Side-chain swaps in a minibinder against a polyketide cyclase

The binder covers a largely hydrophobic surface of a polyketide cyclase from Phenylobacterium sp. A helical stretch rich in phenylalanine, valine, leucine and methionine forms most of it, with one arginine among them and with proline and phenylalanine in the neighbouring loops. The binder has 80 residues and meets this surface with three helices.

Target sequence: MLWRPPDACLEEETKIMAETFRVERSTMIDAPAAAIFPYINDFHAWAAWSPFEKMDAEIAKTFSGPKSGVGAGYAWVGKKSGSGSVEILQADAPSKIVIQLDFTKPFTAHNTAEFVFEPQGSGTKVTWAMYGPTTFVTRLMHMVFPMDKMVGPQFDEGLAALKSISQRAPVA

Starting binder: SMPERKEAVRKDLHKLTAKQLKAQLEDLKSRIRKVKKLSPGHFNDPSLRQLMIVLALAEEQLQSAKNGGDGPAAAELAAA

In silico complex, binder last:
């Protein structure tokens, strides 16, 4: 949201409002995509690999919708971790999952989490991304502490755990 | 580095008019209140650290503009 004197700012405002941020990490997993996909497609299965399950074990979750796949979701409430919700919007087995990731406290944010599973040889390249719109203030905040440095290592940790469980003990 | 990241923030803040800068200060203060309300005494929150740094830089820019610096905010204040 970069401003100039008020005489010609409207076009610049439109450009600024289209900005987004994106963080992503990838790993190679020596397993077929169909063996990996169920660990993401069911939020209950995230406990086996997600680093965010370890960060605040005291978070209260309220699950909703089907157990897995499109419409599956949960809302969380935490005093230290804030509040938000997730819902699977797209589940194209075994290649892609898109998740609505909404934060409500302390701030409202409407983000997307995405997993892409690309066959490569006998294994799968798994990419975990998060992205969403950027306001002027949030852009400045990310300049101070980049989202990539805050979140990227956690994505790497989660993908490494996902790799370990997918290669060791495939889930039916 | 932190000094380089702060300078990038200063460059963006320098582009604002005084009216815009004051609006951003109000928004930053509101966000800080909401973070503090969520977890009183939890001062290591990364969002709080980000907000406090951006707030300090925004206040620095407004003061610089009042002291006759360059840029749209200074020009606006000089004309008022």
């Amino acid at each position: 949201m970069l401003w100039r004197p008020p005489d010609a700012c409207l076009e610049e405002e439109t450009k600024i409002m289209a900005e987004t941020f994106r963080v992503e990490r990838s790993t190679m997993i020596d397993a077929p995509a169909a063996a990996i996909f169920p660990y993401i497609n069911d939020f209950h299965a995230w406990a086996a690999w997600s680093p965010f399950e370890k960060m605040d074990a005291e978070i209260a979750k309220t699950f909703s919708g089907p157990k897995s796949g499109v419409g599956a979701g949960y809302a969380w409430v935490g005093k230290k971790s804030g509040s938000g919700s997730v819902e699977i919007l797209q589940a194209d087995a075994p290649s892609k999952i898109v998740i609505q990731l909404d934060f409500t406290k302390p701030f409202t944010a409407h983000n997307t989490a995405e997993f892409v599973f690309e066959p490569q040889g006998s294994g799968t390249k798994v990419t975990w991304a998060m992205y969403g719109p950027t306001t002027f203030v949030t852009r400045l905040m990310h300049m101070v502490f980049p989202m990539d440095k805050m979140v990227g290592p956690q994505f790497d940790e989660g993908l490494a755990a996902l790799k370990s469980i997918s290669q060791r003990a495939p889930v039916a | 580095s932190m000094p380089e990241r702060k300078e990038a923030v200063r460059k963006d803040l320098h582009k604002l008019t005084a009216k815009q800068l004051k609006a951003q200060l109000e928004d930053l203060k509101s966000r800080i209140r909401k973070v503090k309300k969520l977890s009183p005494g939890h001062f290591n929150d990364p969002s709080l650290r980000q907000l406090m740094i951006v707030l300090a830089l925004a206040e620095e820019q407004l003061q610089s503009a009042k002291n006759g610096g360059d840029g749209p905010a200074a020009a606006e204040l000089a004309a008022a």

Every structure and every effect on binding here is computed, and none is measured. Each round alters the parent, meaning the best design so far, and is compared with it.

Round 1 makes the swap Gln24Thr in the binder's second helix, where glutamine rests against target Phe136. Predicted affinity is higher than the parent's, and the swap is carried forward. Threonine only grazes target Phe136 and Val137, while binder Asp27 gains contact with Val137 and binder Asp12 loses target Leu140. The shorter side chain may let the helix settle differently.

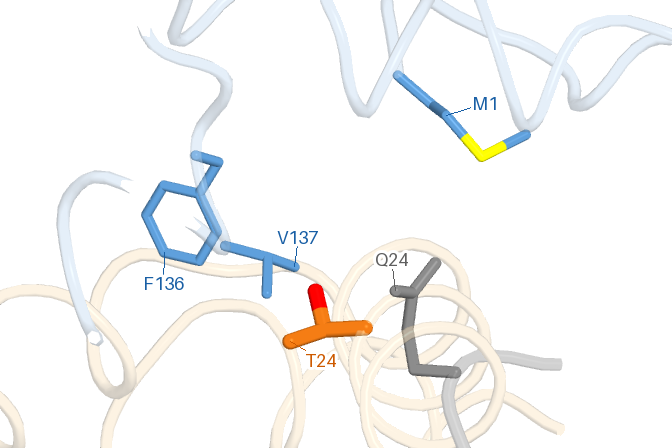
Gln24Thr near target Phe136 and Val137, with the old side chain gray, the new one orange and target residues blue. Throughout, dashed lines are the polar contacts of just the one model drawn; the description keeps to bonds found in a majority of the models.

Round 2 pairs Lys11Glu in the first helix with Gln50Ala in the third. Lys11 has no steady target contact, whereas Gln50 hydrogen-bonds to the backbone of target Met141 and Phe145 and lies against both and Met150. Modelled binding resembles that of the parent, which stays. Glu11 also finds no partner, and Ala50 gives up the hydrogen bonds but touches target Met141, Val144 and Phe145. Nonpolar contact may offset the loss.

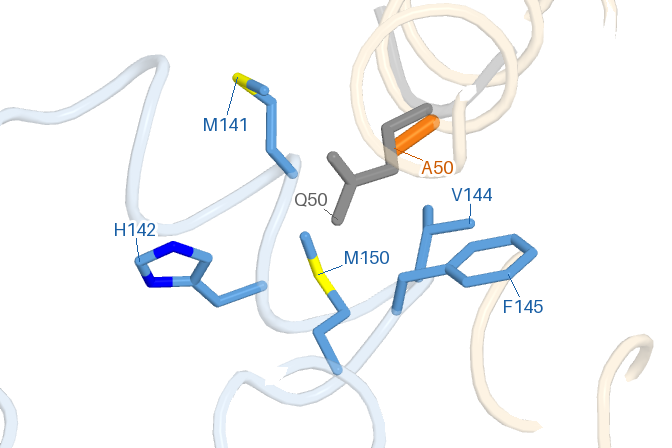
Gln50Ala beside target Met141, Val144, Phe145 and Met150.

Round 3 tries Gln50Glu, replacing the amide that bonds to the target backbone. The swap is predicted to disfavor binding and is dropped. Glutamate keeps only the contact with target Phe145. It cannot donate hydrogen bonds to backbone carbonyls and, unlike alanine, probably pays for bringing a charge into nonpolar surroundings.

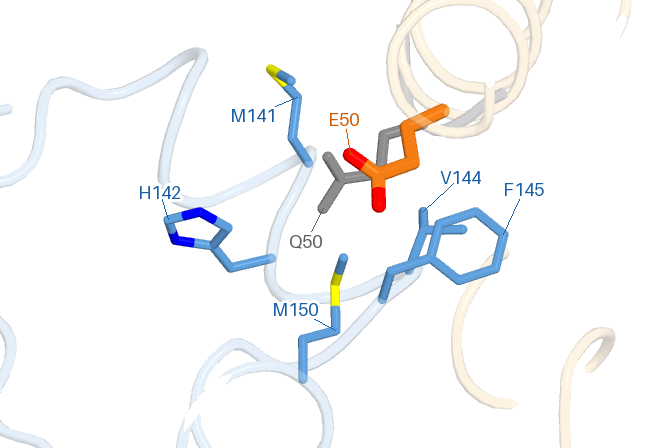
Gln50Glu beside target Met141, Val144, Phe145 and Met150.

Round 4 combines Leu28Met and Val35Trp in the second helix. Leu28 touches target Val137, and Val35 touches target Pro106 and Phe107. The variant is expected to bind less tightly than the parent, so neither swap is kept. Both new residues retain the old partners. Tryptophan may be too bulky against this target loop, but its effect cannot be separated from the methionine's.

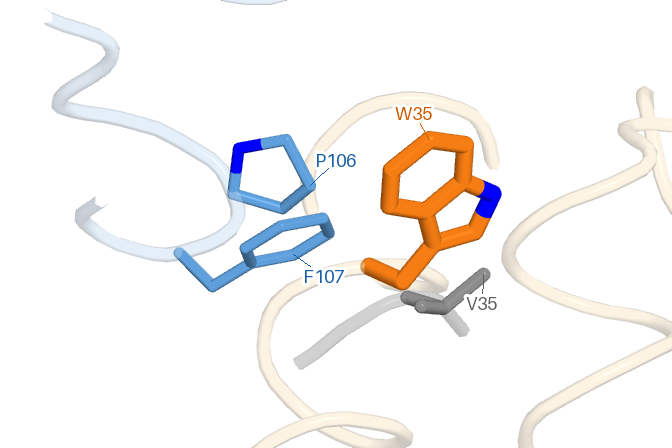
Val35Trp against target Pro106 and Phe107.

Round 5 makes Lys19Arg in the second helix, where lysine has no lasting contact with the target. The swap preserves predicted binding, and the parent stands. Arginine forms a salt bridge with target Glu13, away from the main patch, where competition from water may leave it worth little.

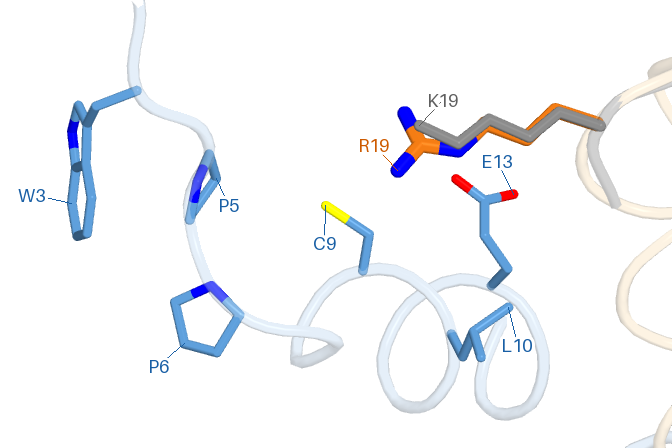
Lys19Arg near target Trp3, Leu10 and Glu13.

Round 6 tests Arg49Val in the third helix, where arginine leans on target Phe145. Computed affinity is similar to the parent's, and the swap is set aside. Valine touches the same ring, suggesting that this contact does not need a charge.

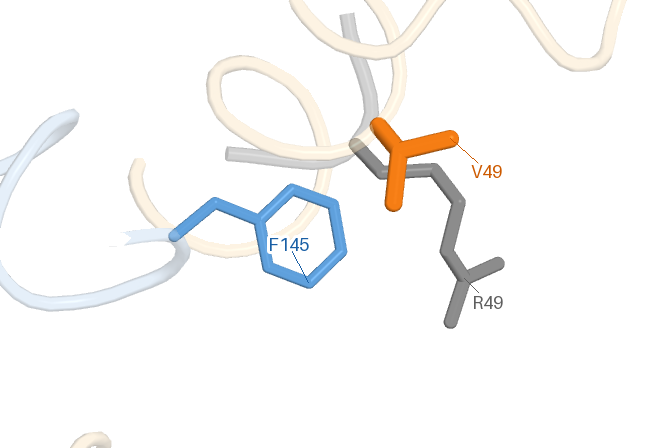
Arg49Val beside target Phe145.

Round 7 makes Gln50Ala alone, removing the side chain bonded to the backbone of target Met141 and Phe145. Predicted binding matches that of the parent, which is retained. Alanine touches target Met141 and Val144, and binder Arg31 gains hydrogen bonds to target Thr135 and Thr138, perhaps in compensation. Glutamate's penalty thus seems to come more from its charge than from the missing amide.

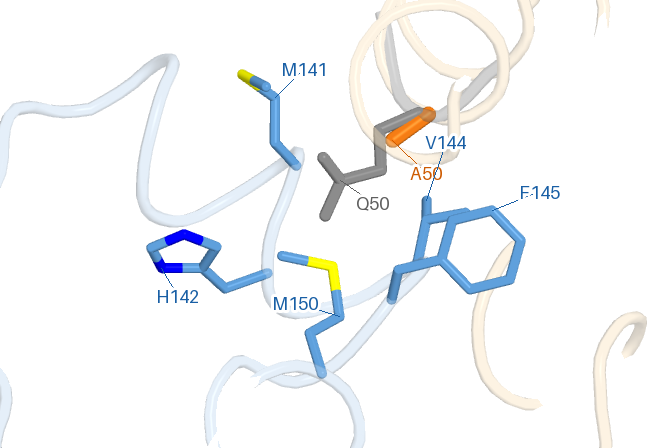
Gln50Ala among target Met141, His142, Val144 and Phe145.

Round 8 introduces Asp12Glu in the first helix. Aspartate touches target Phe136 and forms a salt bridge with target Arg139. The swap is neutral for modelled binding and is not kept. Glutamate holds the bridge and reaches target Leu140 and Met143 in place of Phe136, while binder Val9 loses Leu140. The gains and losses plausibly cancel.

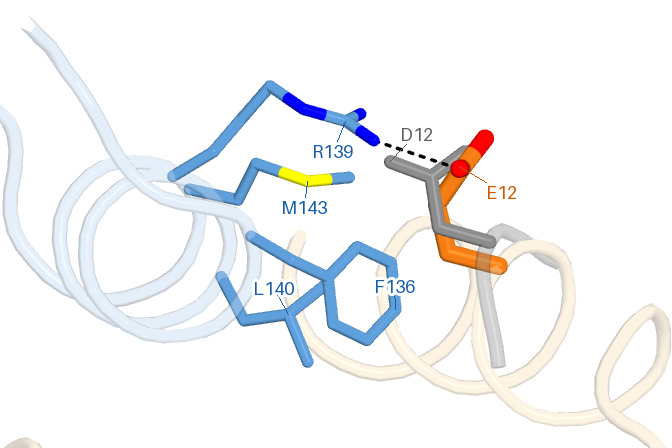
Asp12Glu with target Phe136, Arg139, Leu140 and Met143.

Round 9 makes Gln20Lys in the second helix, at a residue with no steady target contact in the parent. The variant is expected to bind about as well as the parent, which stays. Lysine also remains unengaged, which probably explains why so little changes.

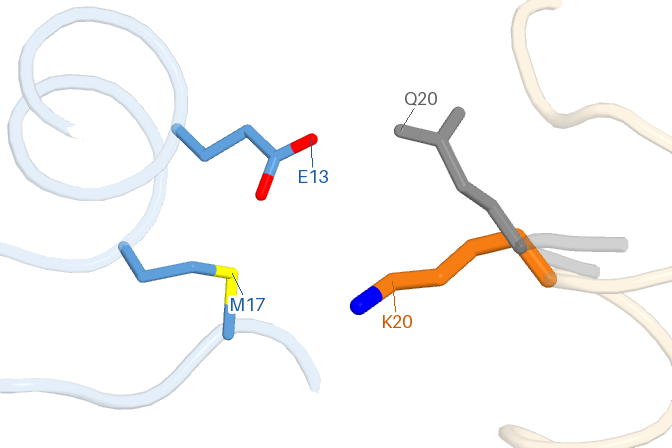
Gln20Lys with target Glu13 and Met17.

Round 10 joins Ser47Arg and Arg49Phe in the third helix. Ser47 only brushes target Phe107 and Met141, and Arg49 lies against target Phe145. Together the swaps tighten predicted binding, and both enter the parent. Arg47 reaches target Pro106 and Phe49 meets target Val144. Elsewhere, binder Pro46 gains target Phe145 and binder Asp12 regains target Leu140, while binder Met2 leaves Val144 and Phe145. Fuller coverage of the hydrophobic surface may be the reason, though neither swap can be credited alone.

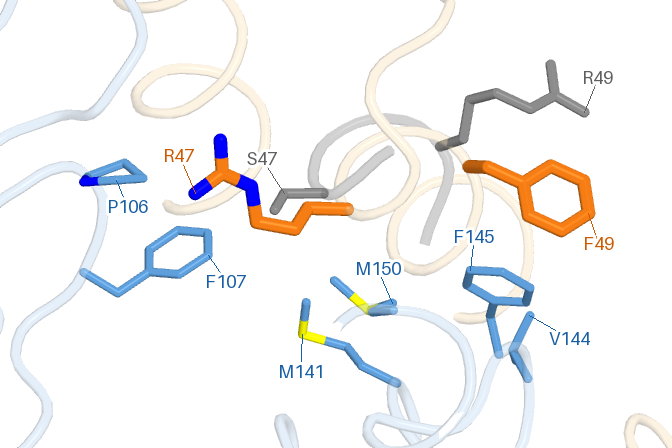
Ser47Arg and Arg49Phe with target Pro106, Phe107, Val144 and Phe145.

Round 11 combines Arg5Leu in the first helix with Leu51Met in the third. Arg5 hydrogen-bonds to the backbone of target Val144 and sits near the like charge of target Lys149, while Leu51 touches target Met141. Predicted affinity is far lower than the parent's, and both swaps are dropped. The binder can no longer be placed reliably on the target, so no new contacts can be read. Losing the arginine's hydrogen bond may matter, but so may replacing the leucine.

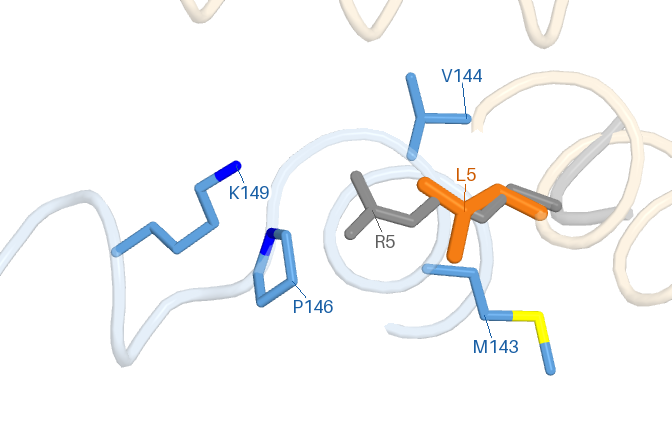
Arg5Leu with target Met143, Val144, Pro146 and Lys149.

Round 12 tries Asp12Leu, where aspartate touches target Phe136 and Leu140 and pairs with Arg139. Computed binding stays close to that of the parent, which is retained. Leucine lies against all of these and target Met143, while binder Val9 loses Leu140 and binder Phe49 loses target Val144. Hydrophobic contact seems able to stand in for the salt bridge.

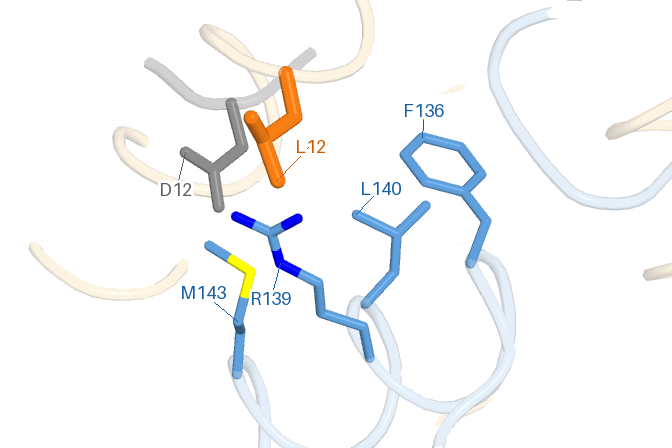
Asp12Leu with target Phe136, Arg139, Leu140 and Met143.

Round 13 makes Pro46Ile in the third helix, where proline touches target Phe145 and Met150. The swap is predicted to favor binding strongly and is carried forward. Isoleucine keeps the same partners, but binder Ser39 gains a backbone-to-backbone hydrogen bond with target Lys79, and binder Arg5 bonds to the backbone of target Met143 and is no longer close to Lys149. Isoleucine may fill the site better and, by restoring the backbone NH that proline lacks, help the helix and preceding loop to settle.

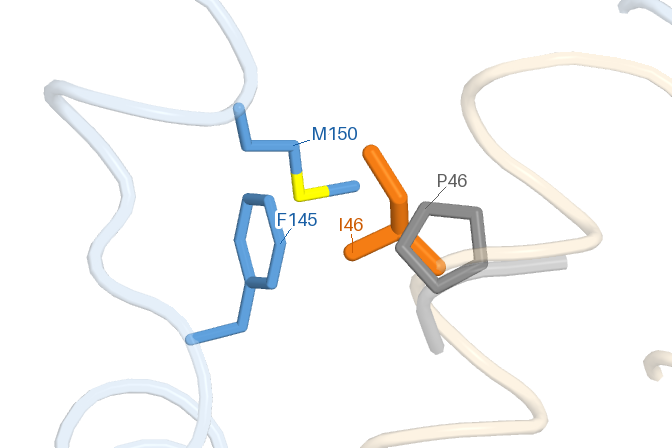
Pro46Ile against target Phe145 and Met150.

Round 14 tests Arg47Trp, where arginine now rests on target Pro106 and Phe107. The variant is expected to bind about as well as the parent and is set aside. Tryptophan keeps both contacts and adds target Met150. Either large side chain can apparently cover this loop, charged or not.

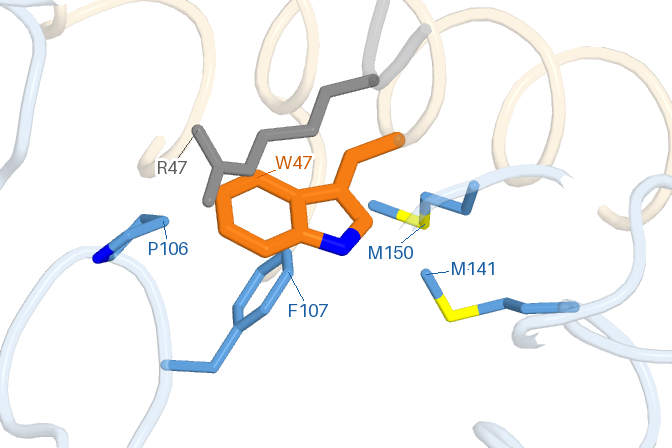
Arg47Trp with target Pro106, Phe107, Met141 and Met150.

Round 15 makes Arg31Gln in the second helix, where arginine spans target Phe107 and Val137. The swap preserves modelled binding, and the parent stands. Glutamine keeps only Phe107, binder Val54 gains target Met141, and binder Arg47 loses target Pro106. These small shifts may balance.

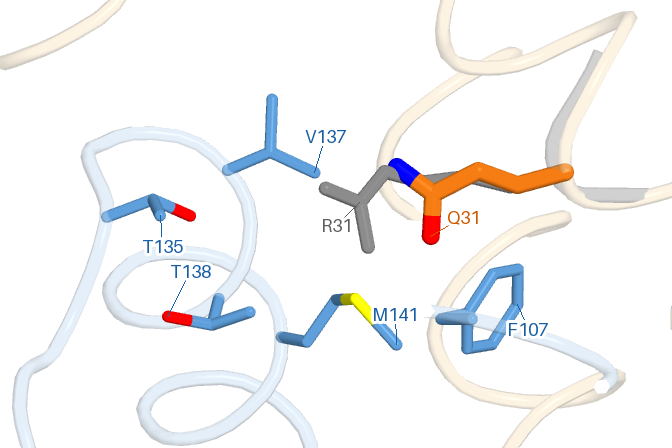
Arg31Gln with target Phe107, Val137 and Met141.

The best design overall comes from round 13 and carries Gln24Thr, Pro46Ile, Ser47Arg and Arg49Phe. Its predicted binding is far better than that of the starting binder, and its interface is modelled with confidence.

Final binder: SMPERKEAVRKDLHKLTAKQLKATLEDLKSRIRKVKKLSPGHFNDIRLFQLMIVLALAEEQLQSAKNGGDGPAAAELAAA

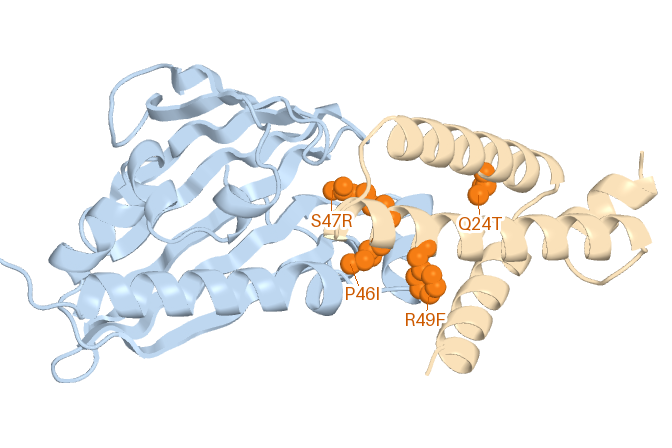
The final complex, with the target pale blue, the binder pale orange and side chains that differ from the start as orange spheres.

The predictions favor a binder whose third helix covers target Val144, Phe145 and Met150 with hydrophobic side chains. Isoleucine at binder position 46 has the strongest individual support. Phenylalanine at 49 is favored together with arginine at 47, where tryptophan serves about equally well against target Pro106 and Phe107. On the second helix, threonine is preferred to glutamine at 24. Binder position 50 accepts neutral glutamine or alanine, and position 12 accepts an acid or leucine, while the swaps at 11, 19, 20 and 31 offer no predicted gain.

The predictions argue against a negative charge at binder position 50. They also favor keeping binder Leu28 with Val35, and especially Arg5 with Leu51, although the evidence applies to each pair as a whole.